Biochemist: What surface does this minibinder cover on its target, a bacterial response regulatory domain-containing protein?

The target sequence is: MSPRAQLLIIDDDPDFVDGLKGILEPAGYAVDAAYNPKDGFDALKAKAYDLLLLDILMGRGAEGIMLARKMRRDPQLNQMPVLIITGLREQIAFLFPGQPVHPHLLPVDELMEKPVEPALLLERVGALLQAAQKREVESR

The 63-residue starting binder is: PSPEEQAREVRRQLRRFKRRFRRRSGEGDTEEDEEILIELAEDLEEVWRKSREAFEAFVEVFG

Predicted structure:
Amino acid sequence: MSPRAQLLIIDDDPDFVDGLKGILEPAGYAVDAAYNPKDGFDALKAKAYDLLLLDILMGRGAEGIMLARKMRRDPQLNQMPVLIITGLREQIAFLFPGQPVHPHLLPVDELMEKPVEPALLLERVGALLQAAQKREVESR
Amino acid sequence: PSPEEQAREVRRQLRRFKRRFRRRSGEGDTEEDEEILIELAEDLEEVWRKSREAFEAFVEVFG
């Protein structure tokens, strides 16, 4: 059986990862996980994914941001949609969509705040996948 | 403060940011990772020109 899409989660919190899988897998997605940026990047290079769910605050540093920027430099990965899920929205509100000076720092498609509401997560994942599929068809 | 003084302060903050980041991110440290860090620092300098508040918030959270 073919899944709706292949997703990767990169987040250093395994309980949160399990929670996201509990929402996404029943909706028909195949979901892999990595718990640090190095393993996440290796997974991205080893397998084709349709969407990345990324925590930018892994290790309390810029590792998530660096990963996103590294992906945009990589010809294999530069078009992959990225959904940021973070628990510190109030402290990084300037990085959220709608802040025109910030898209250069964080080259991602969308951001959601923890804790994640299941219906909203499914809506945003579906929208990002649909937008990415449309771009692929138009570039043919 | 003069534009020159402001620029020196920004460069000083960026050097501290890069130094702290390298200490935290020592594993997987490649030439590409160093290039990306330099590019991020250059983008942060541009953010400062547009919004000092945004620059300071970024360095506080991620530095």
């Amino acid at each position: 059986m073919s899944p709706r899409a292949q997703l990767l989660i990169i987040d250093d919190d395994p309980d949160f990862v399990d929670g996201l899988k509990g929402i996404l897998e029943p909706a028909g997605y195949a979901v892999d996980a990595a718990y640090n940026p190095k393993d996440g990047f290796d997974a991205l290079k080893a397998k084709a994914y349709d969407l990345l769910l990324l925590d930018i605050l892994m290790g309390r540093g810029a590792e998530g941001i660096m990963l996103a920027r590294k992906m945009r430099r990589d010809p294999q990965l530069n078009q992959m949609p990225v959904l940021i899920i973070t628990g510190l929205r109030e402290q990084i509100a300037f990085l959220f969509p709608g802040q025109p000076v910030h898209p250069h720092l964080l080259p991602v498609d969308e951001l959601m705040e923890k804790p994640v509401e299941p219906a909203l997560l499914l809506e945003r994942v579906g929208a990002l996948l649909q937008a990415a599929q449309k771009r692929e068809v138009e570039s043919r | 403060p003069s534009p020159e003084e402001q620029a020196r302060e920004v460069r000083r903050q960026l050097r501290r940011f890069k130094r702290r980041f390298r200490r935290r991110s020592g594993e997987g440290d490649t030439e590409e990772d160093e290039e990306i860090l330099i590019e991020l620092a250059e983008d942060l300098e541009e953010v400062w020109r547009k919004s000092r508040e945004a620059f300071e918030a970024f360095v506080e959270v991620f530095g």

Structural biologist: It covers a mostly helical surface with a hydrophobic patch, including target I65, M66, F94, L95 and L105, beside a basic stretch formed by target R69, K70 and R73. The binder's three helices lay nonpolar side chains on the patch, while acidic residues on helix 2 face the basic stretch. All the structures and binding effects we discuss are predicted rather than measured.

Biochemist: With the starting binder as the parent sequence, what does E39Q+L44V do?

Structural biologist: Predicted binding is reduced. On helix 2, binder E39 forms a salt bridge with target R73, and binder L44 rests against target L105. The variant has no reliable placement. Removing the charge or shortening the hydrophobic side chain could each be responsible.

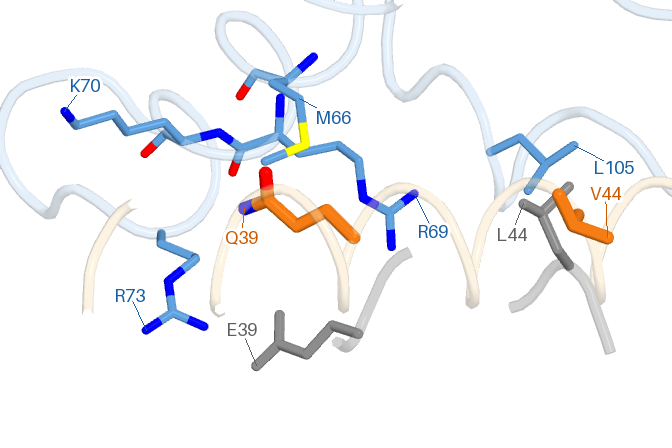
E39Q+L44V is overlaid on the parent pose near target R73 and L105, with old side chains gray, new ones orange and target residues blue. Here and below, any dashes link polar atoms that lie close in one sampled model; the text counts only contacts that most of the models share.

Biochemist: What about K50E, on helix 2?

Structural biologist: The predicted effect is strongly positive, and this becomes the parent sequence. Binder K50 lies against target V101, whereas the glutamate hydrogen-bonds to target H102. Binder R24 also gains contact with target R60, and binder A57 with target L95. A carboxylate may suit the histidine in this setting, though the benefit could be spread across the interface.

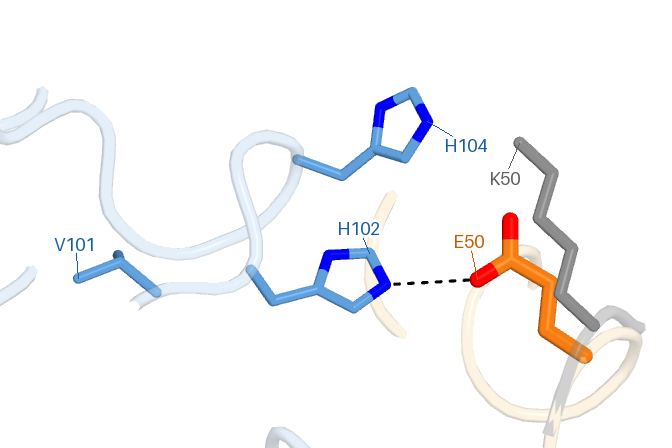
K50E is shown with target V101, H102 and H104.

Biochemist: How does I36T fare?

Structural biologist: Predicted binding is essentially unchanged, so isoleucine stays. Either side chain reaches from helix 2 to target M66, R69, K70 and R73. Threonine adds a hydrogen bond to that R73, and a few contacts shift elsewhere. The polar gain may simply offset the loss of nonpolar surface.

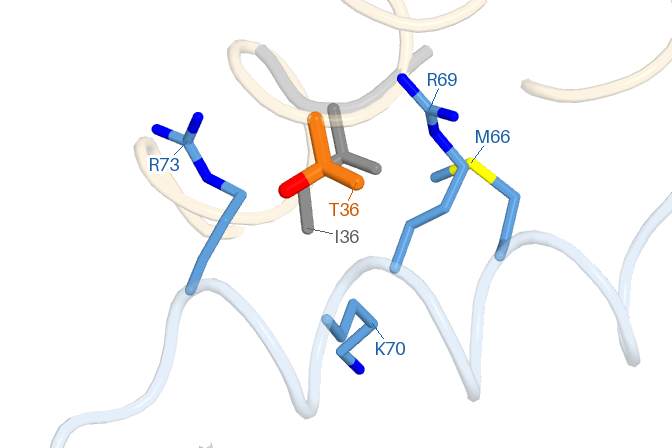
I36T is shown among target M66, R69, K70 and R73.

Biochemist: And F17R, in helix 1?

Structural biologist: The modelled interface deteriorates sharply. Binder F17 only grazes target A62, yet the arginine variant cannot be placed with confidence. So slight a contact hardly explains the loss; perhaps the ring supports the binder's own core, where a charge would be costly.

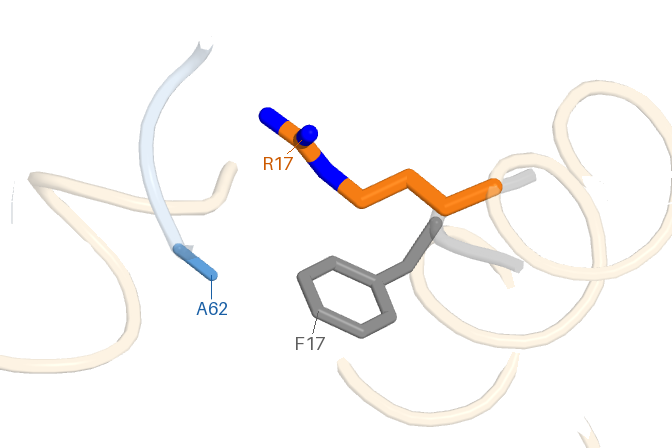
F17R appears beside target A62.

Biochemist: What happens with G28D+I38E?

Structural biologist: Predicted binding is improved, and both replacements join the parent sequence. Binder G28, in a loop, has no lasting target contact, and aspartate there just brushes target K38. Binder position 38, on helix 2, has no steady partner before or after. Among the shifts elsewhere, binder V61 gains target I92, binder F62 gains a backbone hydrogen bond with target A62, and some packing on target L95 goes. Added negative charge may complement the nearby basic residues, but neither replacement can be credited alone.

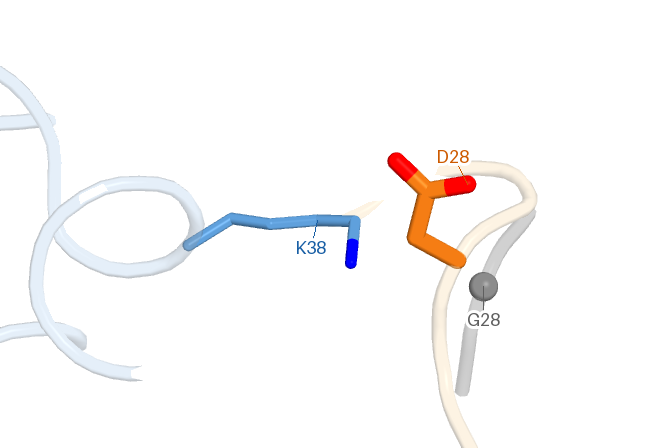
G28D is drawn with target K38.

Biochemist: What does I36L+D43T+F58V give?

Structural biologist: A large negative predicted effect, with no dependable pose. In the parent, binder I36 sits against target M66, K70 and R73, binder D43 pairs with target R69, and binder F58 on helix 3 meets target I65, F94 and L105. Altered branching, a lost charge and a missing ring could all contribute.

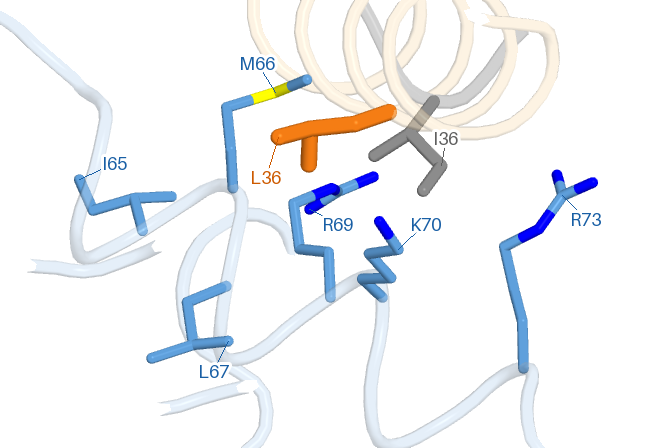
I36L is overlaid on the parent pose near target M66, R69, K70 and R73.

Biochemist: What if E50K puts the lysine back?

Structural biologist: Predicted binding is greatly reduced. Binder E50 now only skims target P100, and the lysine finds no steady partner. Binder F62 loses its contact with target I92 and its backbone hydrogen bond with target A62, although binder R24 gains a salt bridge to target E63. The cost may lie in how this variant seats as a whole.

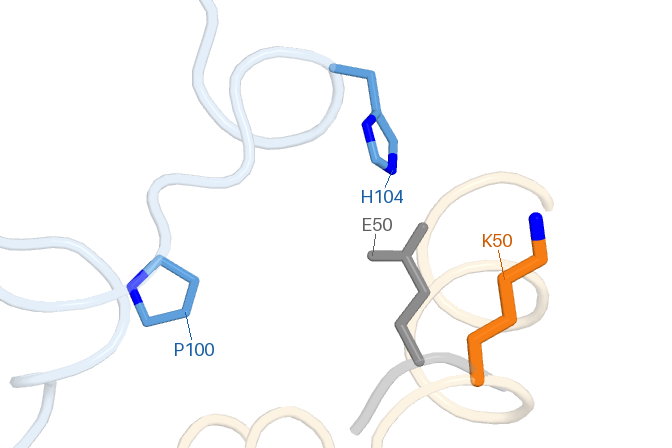
E50K is shown near target P100 and H104.

Biochemist: How about S25M, on helix 1?

Structural biologist: The predicted effect is negative. Serine and methionine both make only glancing contact with target E63, so the contacts leave this result unexplained.

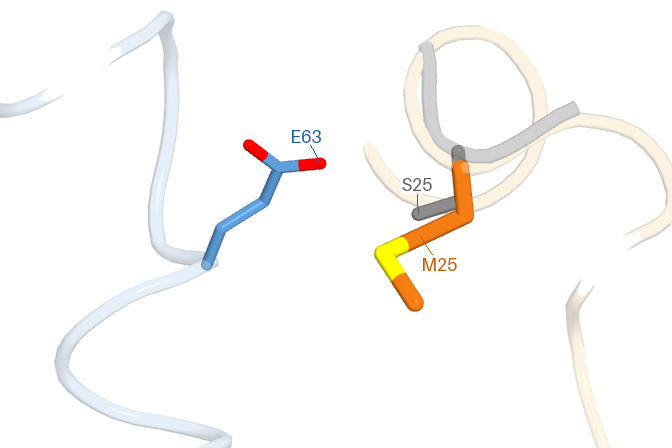
S25M appears next to target E63.

Biochemist: And E32V+L40Y+E50Q, all on helix 2?

Structural biologist: The modelled interface deteriorates severely, leaving no trustworthy pose. Binder E32 normally pairs with target R73, binder L40 lies against target I65 and R69, and binder E50 is close to target P100. Two negative charges disappear, and tyrosine may crowd the leucine's site, but these effects cannot be separated.

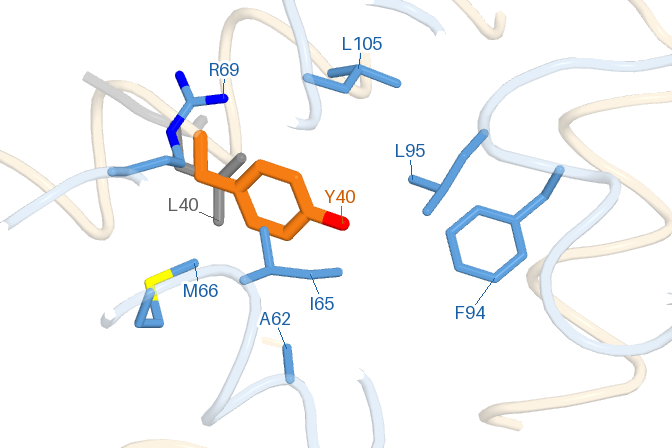
L40Y is shown with target residues including I65, M66 and R69.

Biochemist: What comes of reversing a charge with R24E?

Structural biologist: Predicted binding is reduced. Binder R24, on helix 1, leans on target R60, while glutamate scarcely reaches target R60 and G61. Binder F62 also loses target I92. An acid might look attractive beside a target arginine, but the longer side chain's packing seems to count for more.

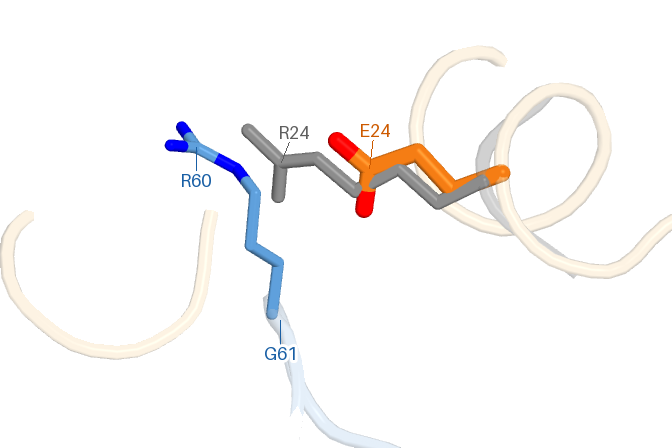
R24E is drawn beside target R60 and G61.

Biochemist: What about F21V, on the same helix?

Structural biologist: Its predicted effect is negative. Binder F21 covers target A62, E63 and M66, whereas valine makes only marginal contact with target A62 and M66. Binder R24 changes partners, and helix 3 loses some packing against target I65 and I92. Valine is probably too small to fill the ring's place.

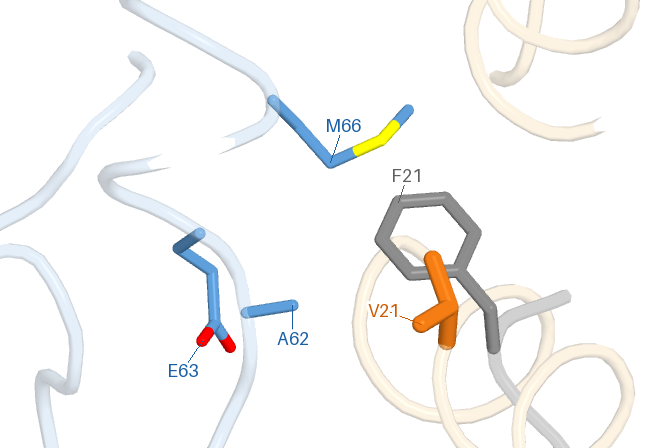
F21V is shown against target A62, E63 and M66.

Biochemist: How does D28Y+E46Q+V47W compare with the parent sequence?

Structural biologist: Predicted binding is much reduced, and no clear pose emerges. Binder V47, on helix 2, fits against target V101 and L105, where tryptophan may be too bulky. Binder D28 only brushes target K38 and binder E46 has no steady partner, but losing their charges could matter too.

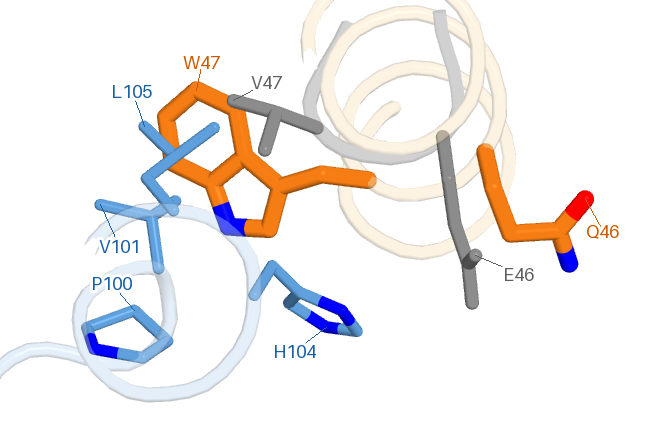
E46Q+V47W is overlaid on the parent pose near target P100, V101, H104 and L105.

Biochemist: And F21L+E39Q+F62A?

Structural biologist: The predicted effect is strongly negative, with the binder's position left uncertain. Binder F62, on helix 3, nestles among target I56, L57, G61, A62, I65, I92 and L95, a pocket that alanine would presumably leave mostly empty. The variant also gives up the ring of binder F21 and the salt bridge from binder E39 to target R73, so no single cause is isolated.

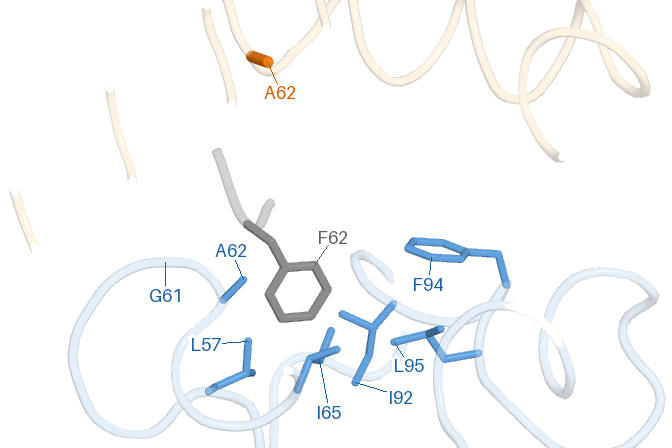
F62A is overlaid on the parent pose among target L57, A62, I65, I92 and L95.

Biochemist: What does L37Y+L40Y+D43W do to helix 2?

Structural biologist: The modelled interface deteriorates greatly. In the parent, binder L37 contacts target M66, binder L40 contacts target I65 and R69, and binder D43 pairs with that same arginine. The variant has no reliable placement, possibly because the aromatic side chains overfill this face while a salt bridge is lost.

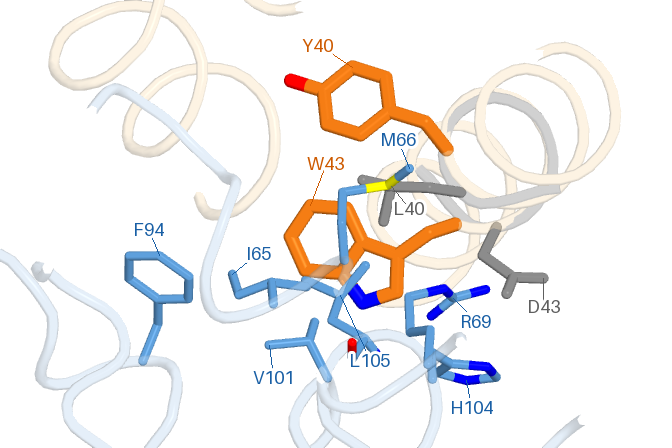
L40Y+D43W is overlaid on the parent pose near target I65, M66, R69 and L105.

Biochemist: And the single replacement L37K?

Structural biologist: Predicted binding is sharply reduced, without a convincing pose. The leucine makes a nonpolar contact with target M66, and lysine would probably bury a charge there, near an already basic stretch of the target.

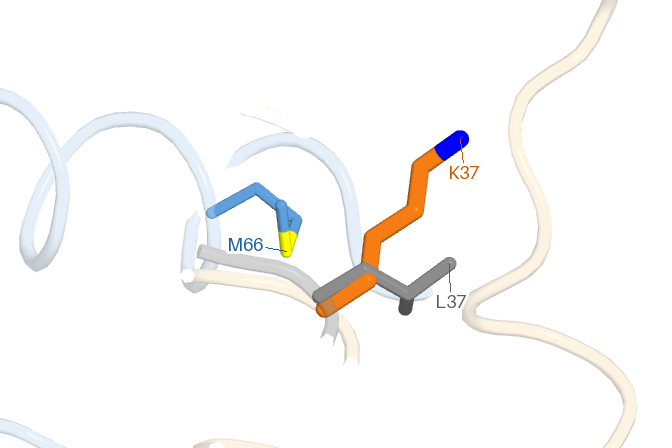
L37K appears beside target M66.

Biochemist: How does I36W+L44V turn out?

Structural biologist: The predicted effect is heavily negative, and the pose is unresolved. Tryptophan may not fit where binder I36 meets target M66, K70 and R73, while valine may fall short of target L105, which binder L44 reaches. Both variants containing L44V lose ground, but neither tests it alone.

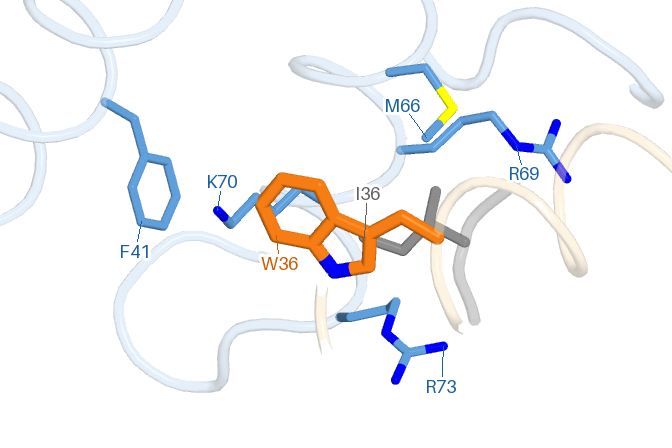
I36W is overlaid on the parent pose with target F41, M66, R69, K70 and R73.

Biochemist: What about S25M+D29F+E50K?

Structural biologist: The modelled interface improves, making this the parent sequence. Binder M25 now settles against target E63, which serine only grazed. Binder K50 trades glutamate's faint contact with target P100 for packing against target V101 and H104, plus a hydrogen bond to that histidine. Binder loop position 29 has no steady target contact either way, and binder D33 loses its salt bridge to target K70.

Individually, S25M and E50K each reduce predicted binding in the same parent, so their effects depend on context. D29F might reshape the loop and adjust how the helices sit, but it is never tested alone.

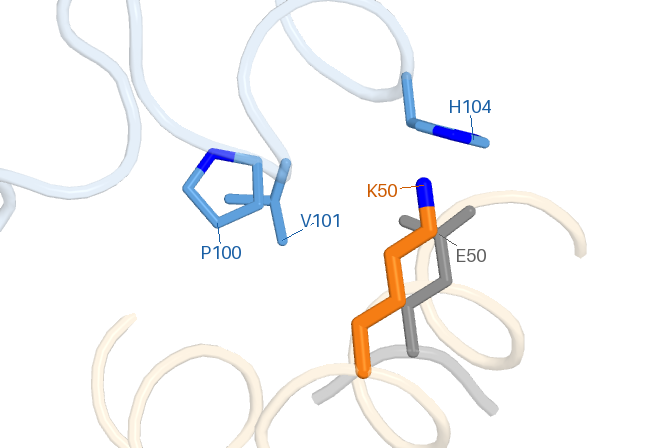
E50K is shown with target P100, V101 and H104.

Biochemist: Which design is best overall?

Structural biologist: That variant, whose predicted binding is greatly improved over the start. It carries S25M+G28D+D29F+I38E, with binder position 50 back at its original lysine.

Its sequence is: PSPEEQAREVRRQLRRFKRRFRRRMGEDFTEEDEEILEELAEDLEEVWRKSREAFEAFVEVFG

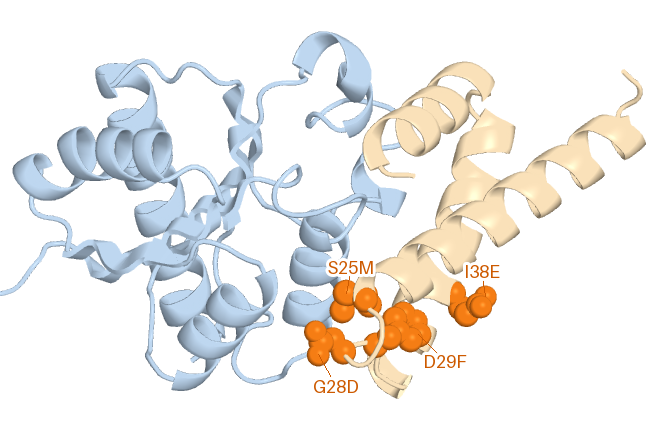
The final complex shows the target in pale blue and the binder in pale orange, with side chains that differ from the start as orange spheres.

Biochemist: So what does this target want from a binder?

Structural biologist: The predictions favor a closely fitted hydrophobic center with an acidic flank. Phenylalanine at binder position 21 covers target A62 and M66, while those at 58 and 62 occupy the patch around target I65, F94 and L95. Aliphatic binder residues I36, L37, L40, L44 and V47 run from target M66 toward target L105, although threonine is tolerated at 36. Binder E32, E35 and E39 pair with target R73, and binder D43 with target R69.

Single replacements support keeping binder F17, F21, R24 and L37; the case for the other positions rests on modelled contacts and combined replacements. Binder positions 25 and 50 are best judged with their surroundings: serine and glutamate are preferred when changed one at a time, but methionine and lysine are favored together alongside binder F29.

The predictions argue against positive charge at binder positions 17 and 37, a small side chain at 21 and an acid at 24. More tentatively, they disfavor shrinking the helix 3 phenylalanines, crowding the contact face of helix 2 with large aromatics, and removing the acids that face the target's arginines.